Researcher: How can a small binder cover a site rich in methionines and aromatic rings while also satisfying the polar groups among them? The site belongs to a bacterial protein of the Activator of Hsp90 ATPase 1 family, and the binder has 73 residues.

Target sequence: MSSADATDATEDLVISRVIHAPVEQVWRAWSESDYVMRWWGPRQFTCPSAEMDFREGGTSLVAMRAPMEFGGGDTYNTWTYQRIVPSREIEYVLEFADKTGVKVDPAEVGMPPDMPAAMRNLVVLEDLGDGRTEVTITEFDWPVGQLREMSRMGMQQCFDKMAEIFEK

Starting binder: FMVYYFAFLLRTAAKFFEDASDDEDPIEAFERFLSSNGLSPEEAEILLDFFLAYLGQFGKPKKKKKKKDDDKR

This is the structural model for those sequences.
Amino acid sequence: MSSADATDATEDLVISRVIHAPVEQVWRAWSESDYVMRWWGPRQFTCPSAEMDFREGGTSLVAMRAPMEFGGGDTYNTWTYQRIVPSREIEYVLEFADKTGVKVDPAEVGMPPDMPAAMRNLVVLEDLGDGRTEVTITEFDWPVGQLREMSRMGMQQCFDKMAEIFEK
Amino acid sequence: FMVYYFAFLLRTAAKFFEDASDDEDPIEAFERFLSSNGLSPEEAEILLDFFLAYLGQFGKPKKKKKKKDDDKR
């Protein structure tokens, strides 16, 4: 009767990308407002603001703007940091918020009903030793299904934008 | 967490279904809209397939679409 076993199963979403920049520079993509604003958001979306409180226990407030062709509007997320190992690891919880940083349900900002309200993330930077960095992001406990694959596609597009920051 | 394409799909698809004419398949029109806004054909198809399957599981009104005559015999 219930397909809870198959449809309620979870699996981490793991995405990796090699970025052609030293690890200290790639770190800025998560730690500095002007860098975050250049890559946060899938293709056609932009990041109009990023208020960074990048420290363990801190909370950053980051905006994403839909283009007018897609209806427009800004959506906010908080990044609440649980652990930061400089130039190596960032662990944080990602949640939806209003423009003042107050938590909101995903449905209030147009997300689908099965969108997780909070998502634990682990970002790992690995120095490849030749001026390149491998970035791995893990989004923990994603419900198995198409929404997880949509997140994969969107984050890959974000990584394309991040890679362009460092291309010359 | 980057499901913003899906949130866009919900908002935009409702409009396409409301505005569909008798002569236009709203699914095909929506695929063209996605492609014209910079998505690859593969990305657009994935988003559309997910949208249709996803809406079906939540009981939203979903007009039956014409199927291609791919197995008429």

Modeller: The binder's first four residues form a loop against the hydrophobic surface, with helices making the surrounding contacts. Every structure and binding outcome here is computed, and none is measured.

Researcher: Does changing the binder's valine 3 to threonine, phenylalanine 8 to histidine and tyrosine 54 to glutamate leave binding better or worse?

Modeller: Worse, by prediction, with no reliable pose. Val3 originally lies against the target's Met115, Trp142 and Leu147, Phe8 against its Phe70, and Tyr54 hydrogen bonds to its Asp114. All three replacements are more polar, but their effects cannot be separated.

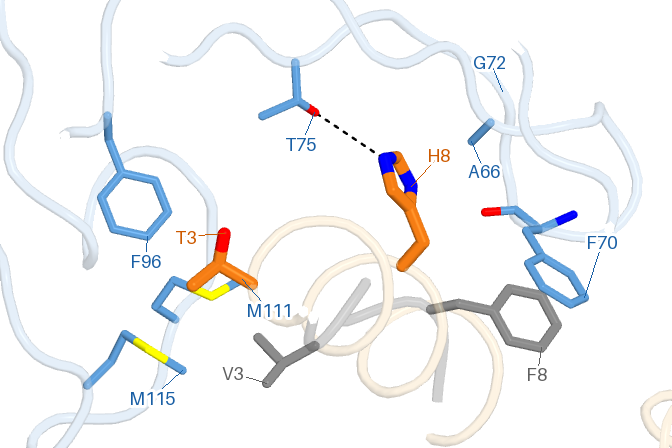
Valine 3 to threonine and phenylalanine 8 to histidine with target Phe70, Phe96 and Met115; old side chains are gray, new ones orange and target residues blue. Throughout, dashed lines are the polar contacts of just the one model drawn; some don't hold up in repeat predictions, and the text doesn't count them.

Researcher: Does the tyrosine 4 to glycine variant gain or lose affinity?

Modeller: It gains predicted affinity and becomes the running best. Tyr4 packs against target Phe45, Met64, Thr75 and Met111 and hydrogen bonds to Asn77, whereas glycine only grazes the surface. The pose shifts, taking binder Phe1 from the target's Leu94, Phe96 and Met115 to its Trp40, Pro42 and Met64. Removing the ring may let the loop settle more comfortably.

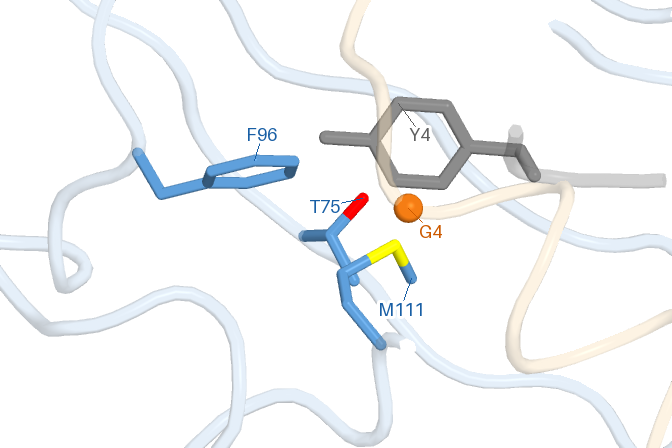
Tyrosine 4 to glycine with target Thr75, Phe96 and Met111, the old binder laid onto the new pose.

Researcher: Is binding enhanced by phenylalanine 1 to leucine?

Modeller: No, predicted binding is greatly diminished, and the placement is uncertain. Phe1, in the opening loop, fits among target Trp40, Met64, Met155 and Cys158, with backbone hydrogen bonds to Glu139 and Ser151. Leucine is also hydrophobic, so that property alone seems insufficient in this pose.

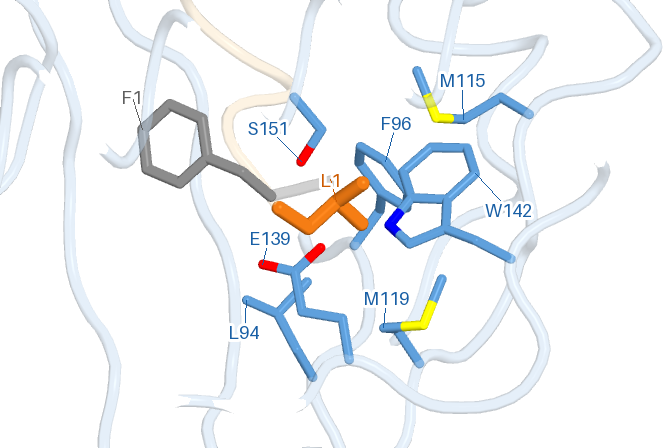
Phenylalanine 1 to leucine with target Leu94, Phe96, Met115 and Trp142.

Researcher: True or false: phenylalanine 1 to serine changes binding very little.

Modeller: False; modelled binding deteriorates sharply, with no dependable pose. Serine could still make the backbone bonds, but it probably leaves the space beside target Trp40 and Met155 unfilled in this design.

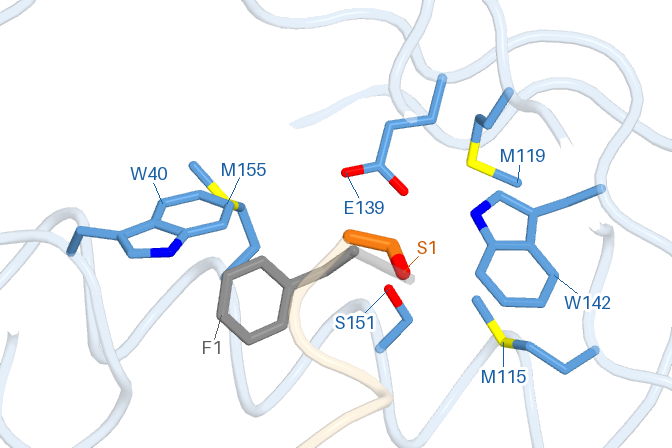
Phenylalanine 1 to serine with target Trp40, Glu139, Ser151 and Met155.

Researcher: Does tyrosine 54 to glutamate, alone, leave binding better or worse than the running best?

Modeller: Far worse, as computed, and the complex is poorly defined. From the third helix, Tyr54 covers target Pro112 and Leu147 and hydrogen bonds to Asp114. Glutamate removes the ring and could bring two negative charges together, either of which may cost this design.

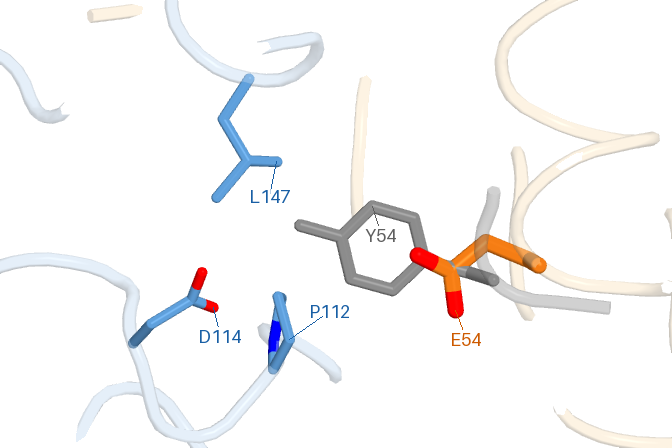
Tyrosine 54 to glutamate with target Pro112, Asp114 and Leu147.

Researcher: Does leucine 39 to serine gain or lose affinity?

Modeller: It loses a great deal of predicted affinity and has no convincing pose. Leu39, in the loop between the second and third helices, merely brushes target Gln44 and Gln157, so its contacts do not explain the loss. It may support the binder's own fold.

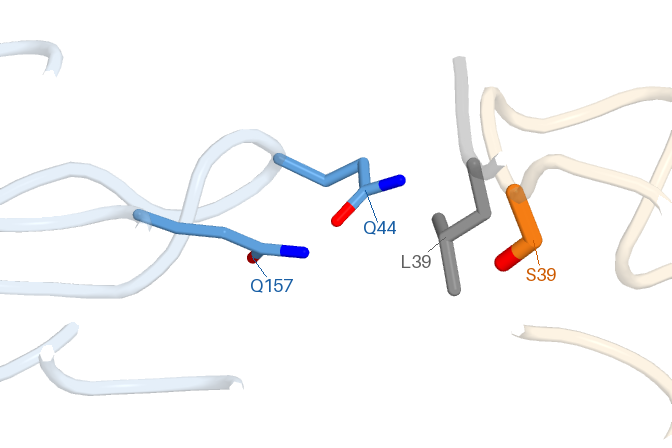
Leucine 39 to serine with target Gln44 and Gln157.

Researcher: Is binding enhanced by phenylalanine 1 to methionine, methionine 2 to glutamate and phenylalanine 8 to tyrosine?

Modeller: No, it is predicted to fall steeply, without a trustworthy pose. Besides replacing the Phe1 ring, this puts a charge where Met2 lies among target Leu94, Phe96, Met119 and Trp142. It also adds a hydroxyl where Phe8 meets target Phe45 and Ala66. Burying a charge is costly, but no single change is isolated.

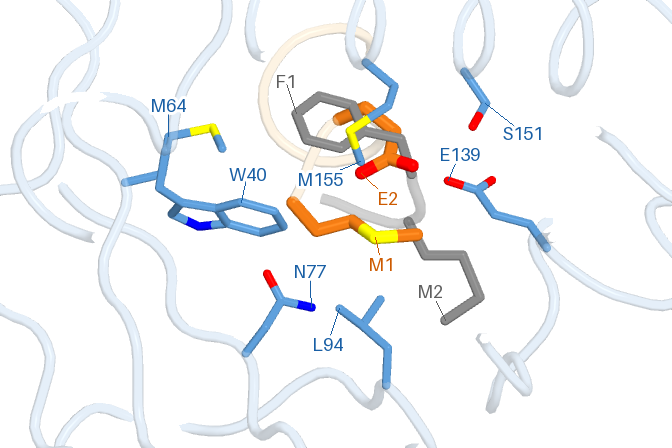
Methionine 2 to glutamate and phenylalanine 1 to methionine with target Trp40, Leu94 and Met155, the variant laid onto the earlier pose.

Researcher: True or false: methionine 2 to glutamate, leucine 47 to phenylalanine and glutamine 57 to glutamate together change binding very little.

Modeller: False; expected binding deteriorates greatly, and the placement is unreliable. On the third helix, Leu47 rests on target Met150 and Met153, while Gln57 hardly reaches Pro113. Glutamate at position 2 is again a suspect, though a bulkier residue 47 could also interfere.

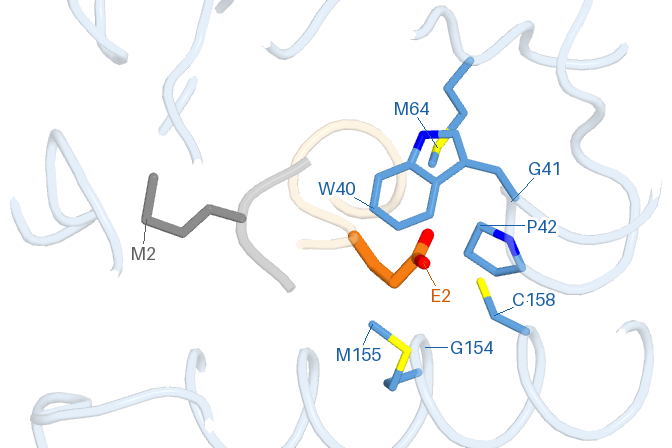
Methionine 2 to glutamate with target Trp40, Met64 and Met155, the variant laid onto the earlier pose.

Researcher: Is binding better or worse with methionine 2 to serine, phenylalanine 6 to valine and phenylalanine 8 to histidine?

Modeller: Worse in the prediction, with the pose in doubt. Phe6, on the first helix, sits against target Met111, Met115 and Met150. Shrinking it along with Met2 and Phe8 may remove too much hydrophobic surface at once, which says little about each change alone.

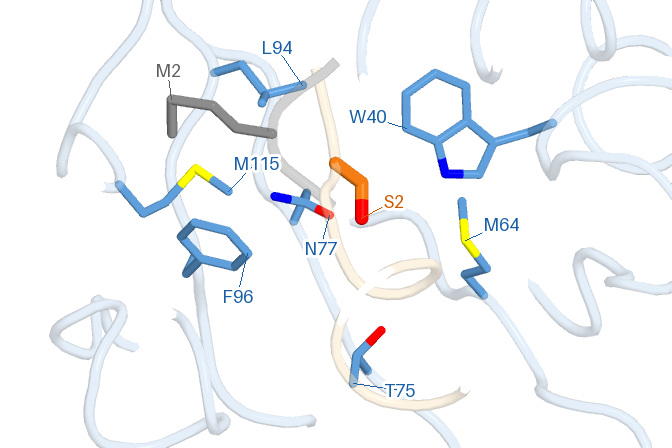
Methionine 2 to serine with target Leu94, Phe96 and Met115, the variant laid onto the earlier pose.

Researcher: Does phenylalanine 1 to methionine, by itself, gain or lose affinity?

Modeller: It loses heavily in computed affinity and finds no secure pose. A flexible chain apparently cannot replace the flat ring beside target Trp40 and Met64 in this arrangement.

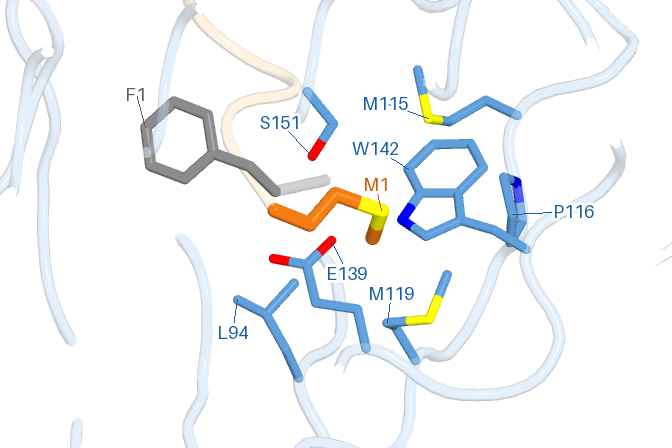
Phenylalanine 1 to methionine with target Leu94, Met115, Met119 and Trp142.

Researcher: Is binding enhanced by phenylalanine 1 to tyrosine?

Modeller: No, predicted binding is diminished, though less than with leucine, serine or methionine. The pose is again uncertain. Keeping the ring may help, while the hydroxyl may fit poorly among the target's nonpolar side chains.

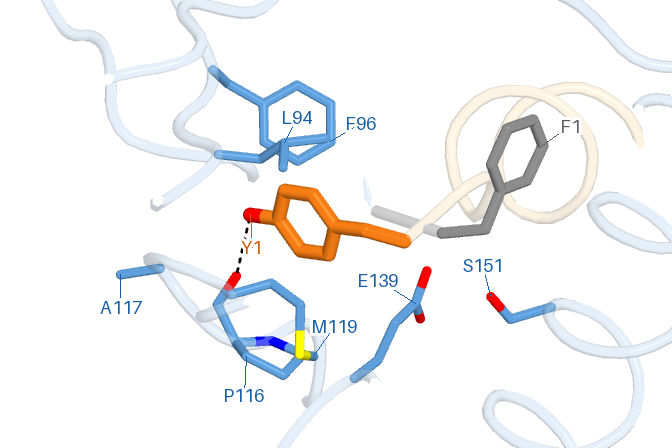
Phenylalanine 1 to tyrosine with target Leu94, Phe96, Met119 and Glu139.

Researcher: True or false: tyrosine 5 to histidine, alanine 7 to proline and leucine 39 to tyrosine together change binding very little.

Modeller: False; modelled binding improves, and all three join Gly4 in the running best. At the start of the first helix, His5 keeps tyrosine's contacts with target Pro42 and Phe45 and adds Met150. Pro7 extends alanine's contact with target Gly110 to Val109 and Met111, and Tyr39 now packs against target Arg43. The pose shifts, returning Phe1 to the target's Leu94 and Phe96. Proline is often tolerated in a helix's first turn, but the credit belongs to the set.

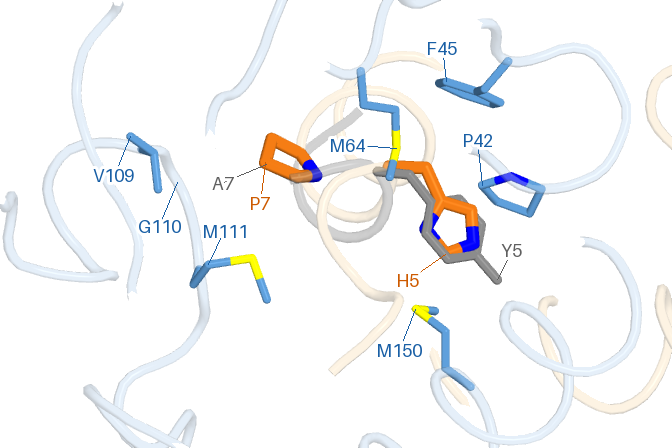
Tyrosine 5 to histidine and alanine 7 to proline with target Pro42, Phe45, Val109 and Met111.

Researcher: Does phenylalanine 6 to valine leave binding better or worse than that running best?

Modeller: Far better, by prediction, so it is carried forward. Valine gives up target Gly110 but keeps Met111, Pro112, Leu147 and Met150. Binder Val3 gains the target's Trp142, Leu10 its Pro112 and Tyr39 its Gln44, although Arg11 loses its hydrogen bonds to the target backbone and His5 leaves Met150. The smaller side chain probably lets the helix seat better, a benefit not seen in the earlier combination containing it.

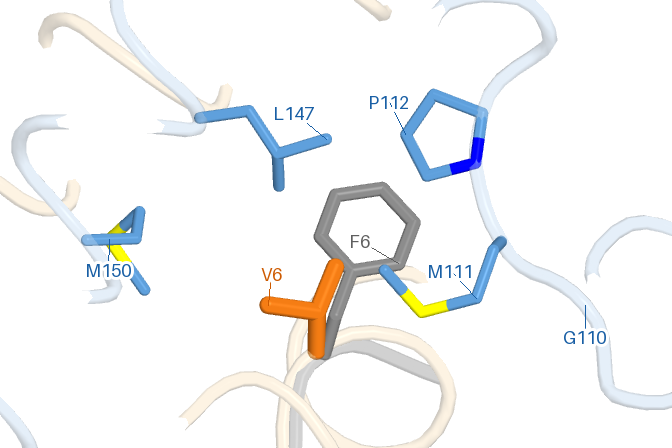
Phenylalanine 6 to valine with target Met111, Pro112, Leu147 and Met150.

Researcher: Does phenylalanine 8 to histidine gain or lose affinity?

Modeller: It loses predicted affinity. Histidine still meets target Phe45, Ala66 and Gly73 but no longer reaches Asp74 or Thr75, and binder Gly4 loses its backbone hydrogen bond to Thr75. The larger, nonpolar ring seems to fill this patch better.

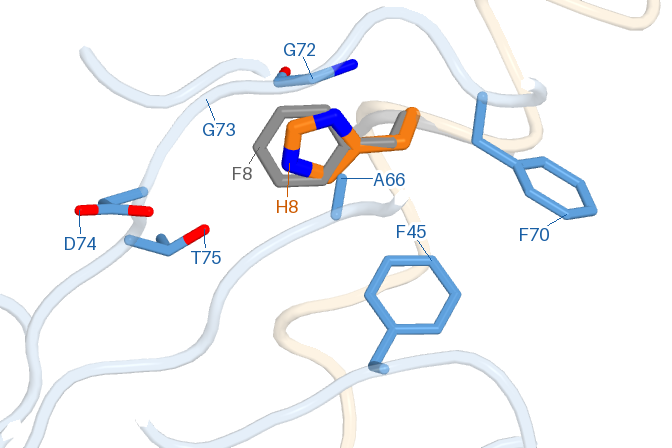
Phenylalanine 8 to histidine with target Phe45, Ala66, Gly73 and Thr75.

Researcher: Is binding enhanced by leucine 9 to methionine, phenylalanine 33 to arginine and isoleucine 46 to valine?

Modeller: No, computed binding is diminished. Met9 keeps leucine's contacts with target Phe45 and Phe70, and Val46 keeps Met153 while adding Glu149. On the second helix, Phe33 lies against target Glu69 and Phe70, but arginine makes no lasting contact. That is a plausible cause, though not isolated, and the binder's first two residues also lose some packing.

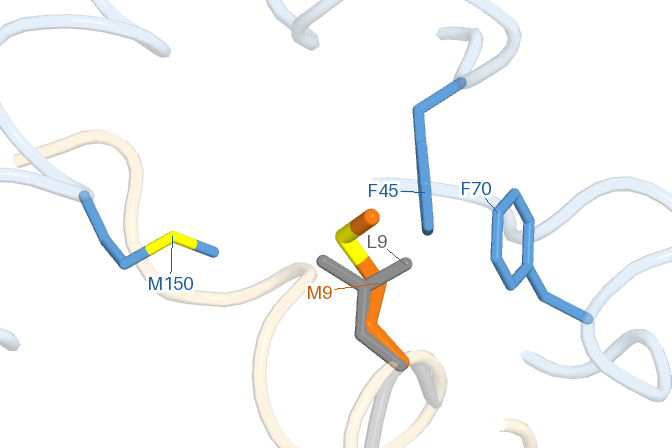
Leucine 9 to methionine with target Phe45, Phe70 and Met150.

Researcher: True or false: phenylalanine 1 to serine, methionine 2 to alanine and tyrosine 54 to glutamate together change binding very little.

Modeller: False; predicted binding improves, making this the running best. Ser1 gives up the ring's packing around target Leu94 and Phe96, but keeps the backbone bond to Glu139 and touches Trp142. Ala2 retains the target's Trp40, Gly154 and Met155. Glu54 stays on target Pro112, close to the like charge of Asp114, and binder Phe50 also gains Pro112.

The contacts do not readily explain the gain, and Ser1 and Glu54 each fare badly alone in the earlier design. Context seems to matter: by now Tyr54 has already lost its hydrogen bond, and two small residues may suit the repositioned loop.

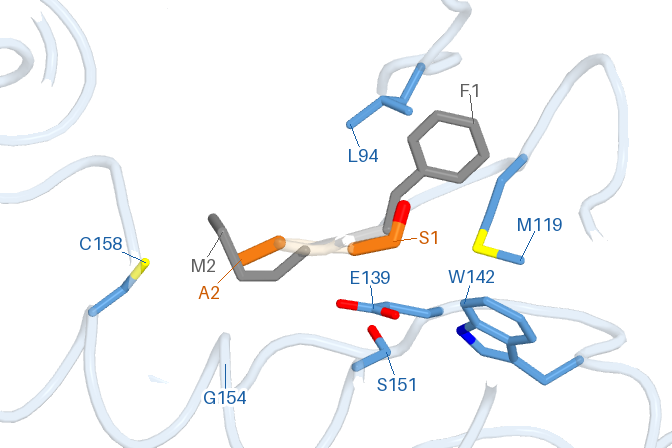
Phenylalanine 1 to serine and methionine 2 to alanine with target Glu139, Trp142, Ser151 and Gly154.

Researcher: Is binding better or worse with valine 3 to tryptophan, tyrosine 39 to leucine and glutamate 54 to glutamine?

Modeller: Far worse, as modelled. Trp3 trades valine's contacts with target Met111 and Ser151 for Leu94, Phe96, Met119 and Trp142, keeping Met115. Leu39 loses tyrosine's hydrogen bond to target Gln44 and its packing on Phe70. Gln54 removes the charge but scarcely reaches target Pro112. Those losses may outweigh the new packing, or tryptophan may strain the loop.

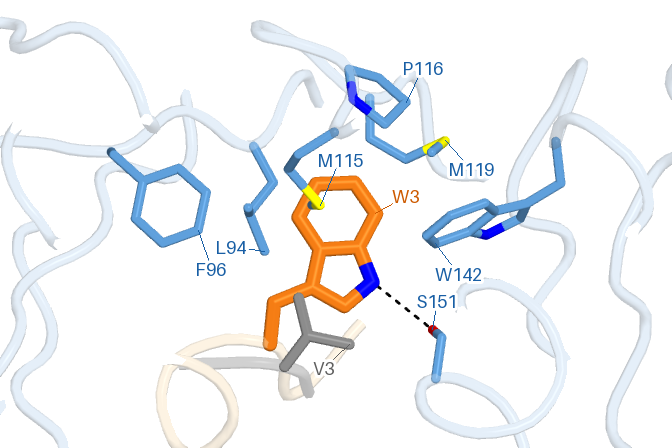
Valine 3 to tryptophan with target Leu94, Phe96, Met115 and Trp142.

Researcher: Which design is best overall, and what does this target want?

Modeller: The one carrying Ser1, Ala2, Gly4, His5, Val6, Pro7, Tyr39 and Glu54. It is predicted to bind far better than the start, with a confidently modelled interface.

Final binder: SAVGHVPFLLRTAAKFFEDASDDEDPIEAFERFLSSNGYSPEEAEILLDFFLAELGQFGKPKKKKKKKDDDKR

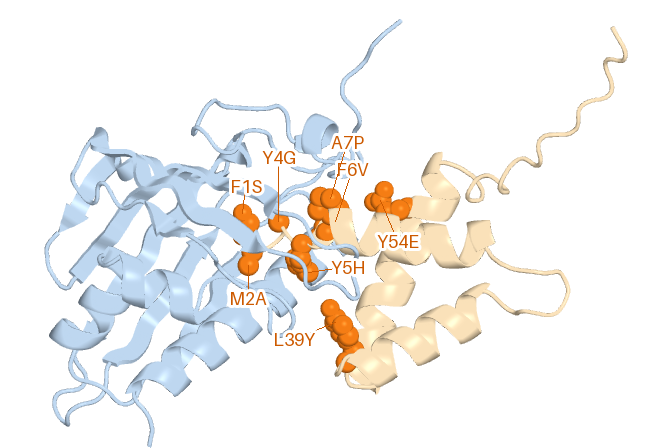
The whole final complex, with the target pale blue, the binder pale orange and side chains that differ from the start as orange spheres.

Modeller: The predictions favor a compact opening segment, with backbone hydrogen bonds from binder Ser1 to target Glu139 and from Gly4 to target Thr75. Small hydrophobic residues suit the surface around the target's Met111, as binder Val3, Val6 and Pro7 illustrate, with the clearest evidence at position 6.

Farther out, they favor rings: binder Phe8 against target Phe45, and probably Phe33 and Tyr39 around target Phe70, with Tyr39 bonding to Gln44. On the third helix, Ile46, Leu47 and Phe50 cover the target's Leu147, Met150 and Met153, and Glu43 forms a salt bridge with its Arg43, though none of these four is varied alone.

The predictions argue against bulk at binder positions 4 and 6, histidine at 8 and serine at 39. Less firmly, they disfavor glutamate at 2, tryptophan at 3 and arginine at 33. Positions 1 and 54 appear to depend on the rest of the design: their rings give way to serine and glutamate only in the repositioned binder, together with alanine at 2.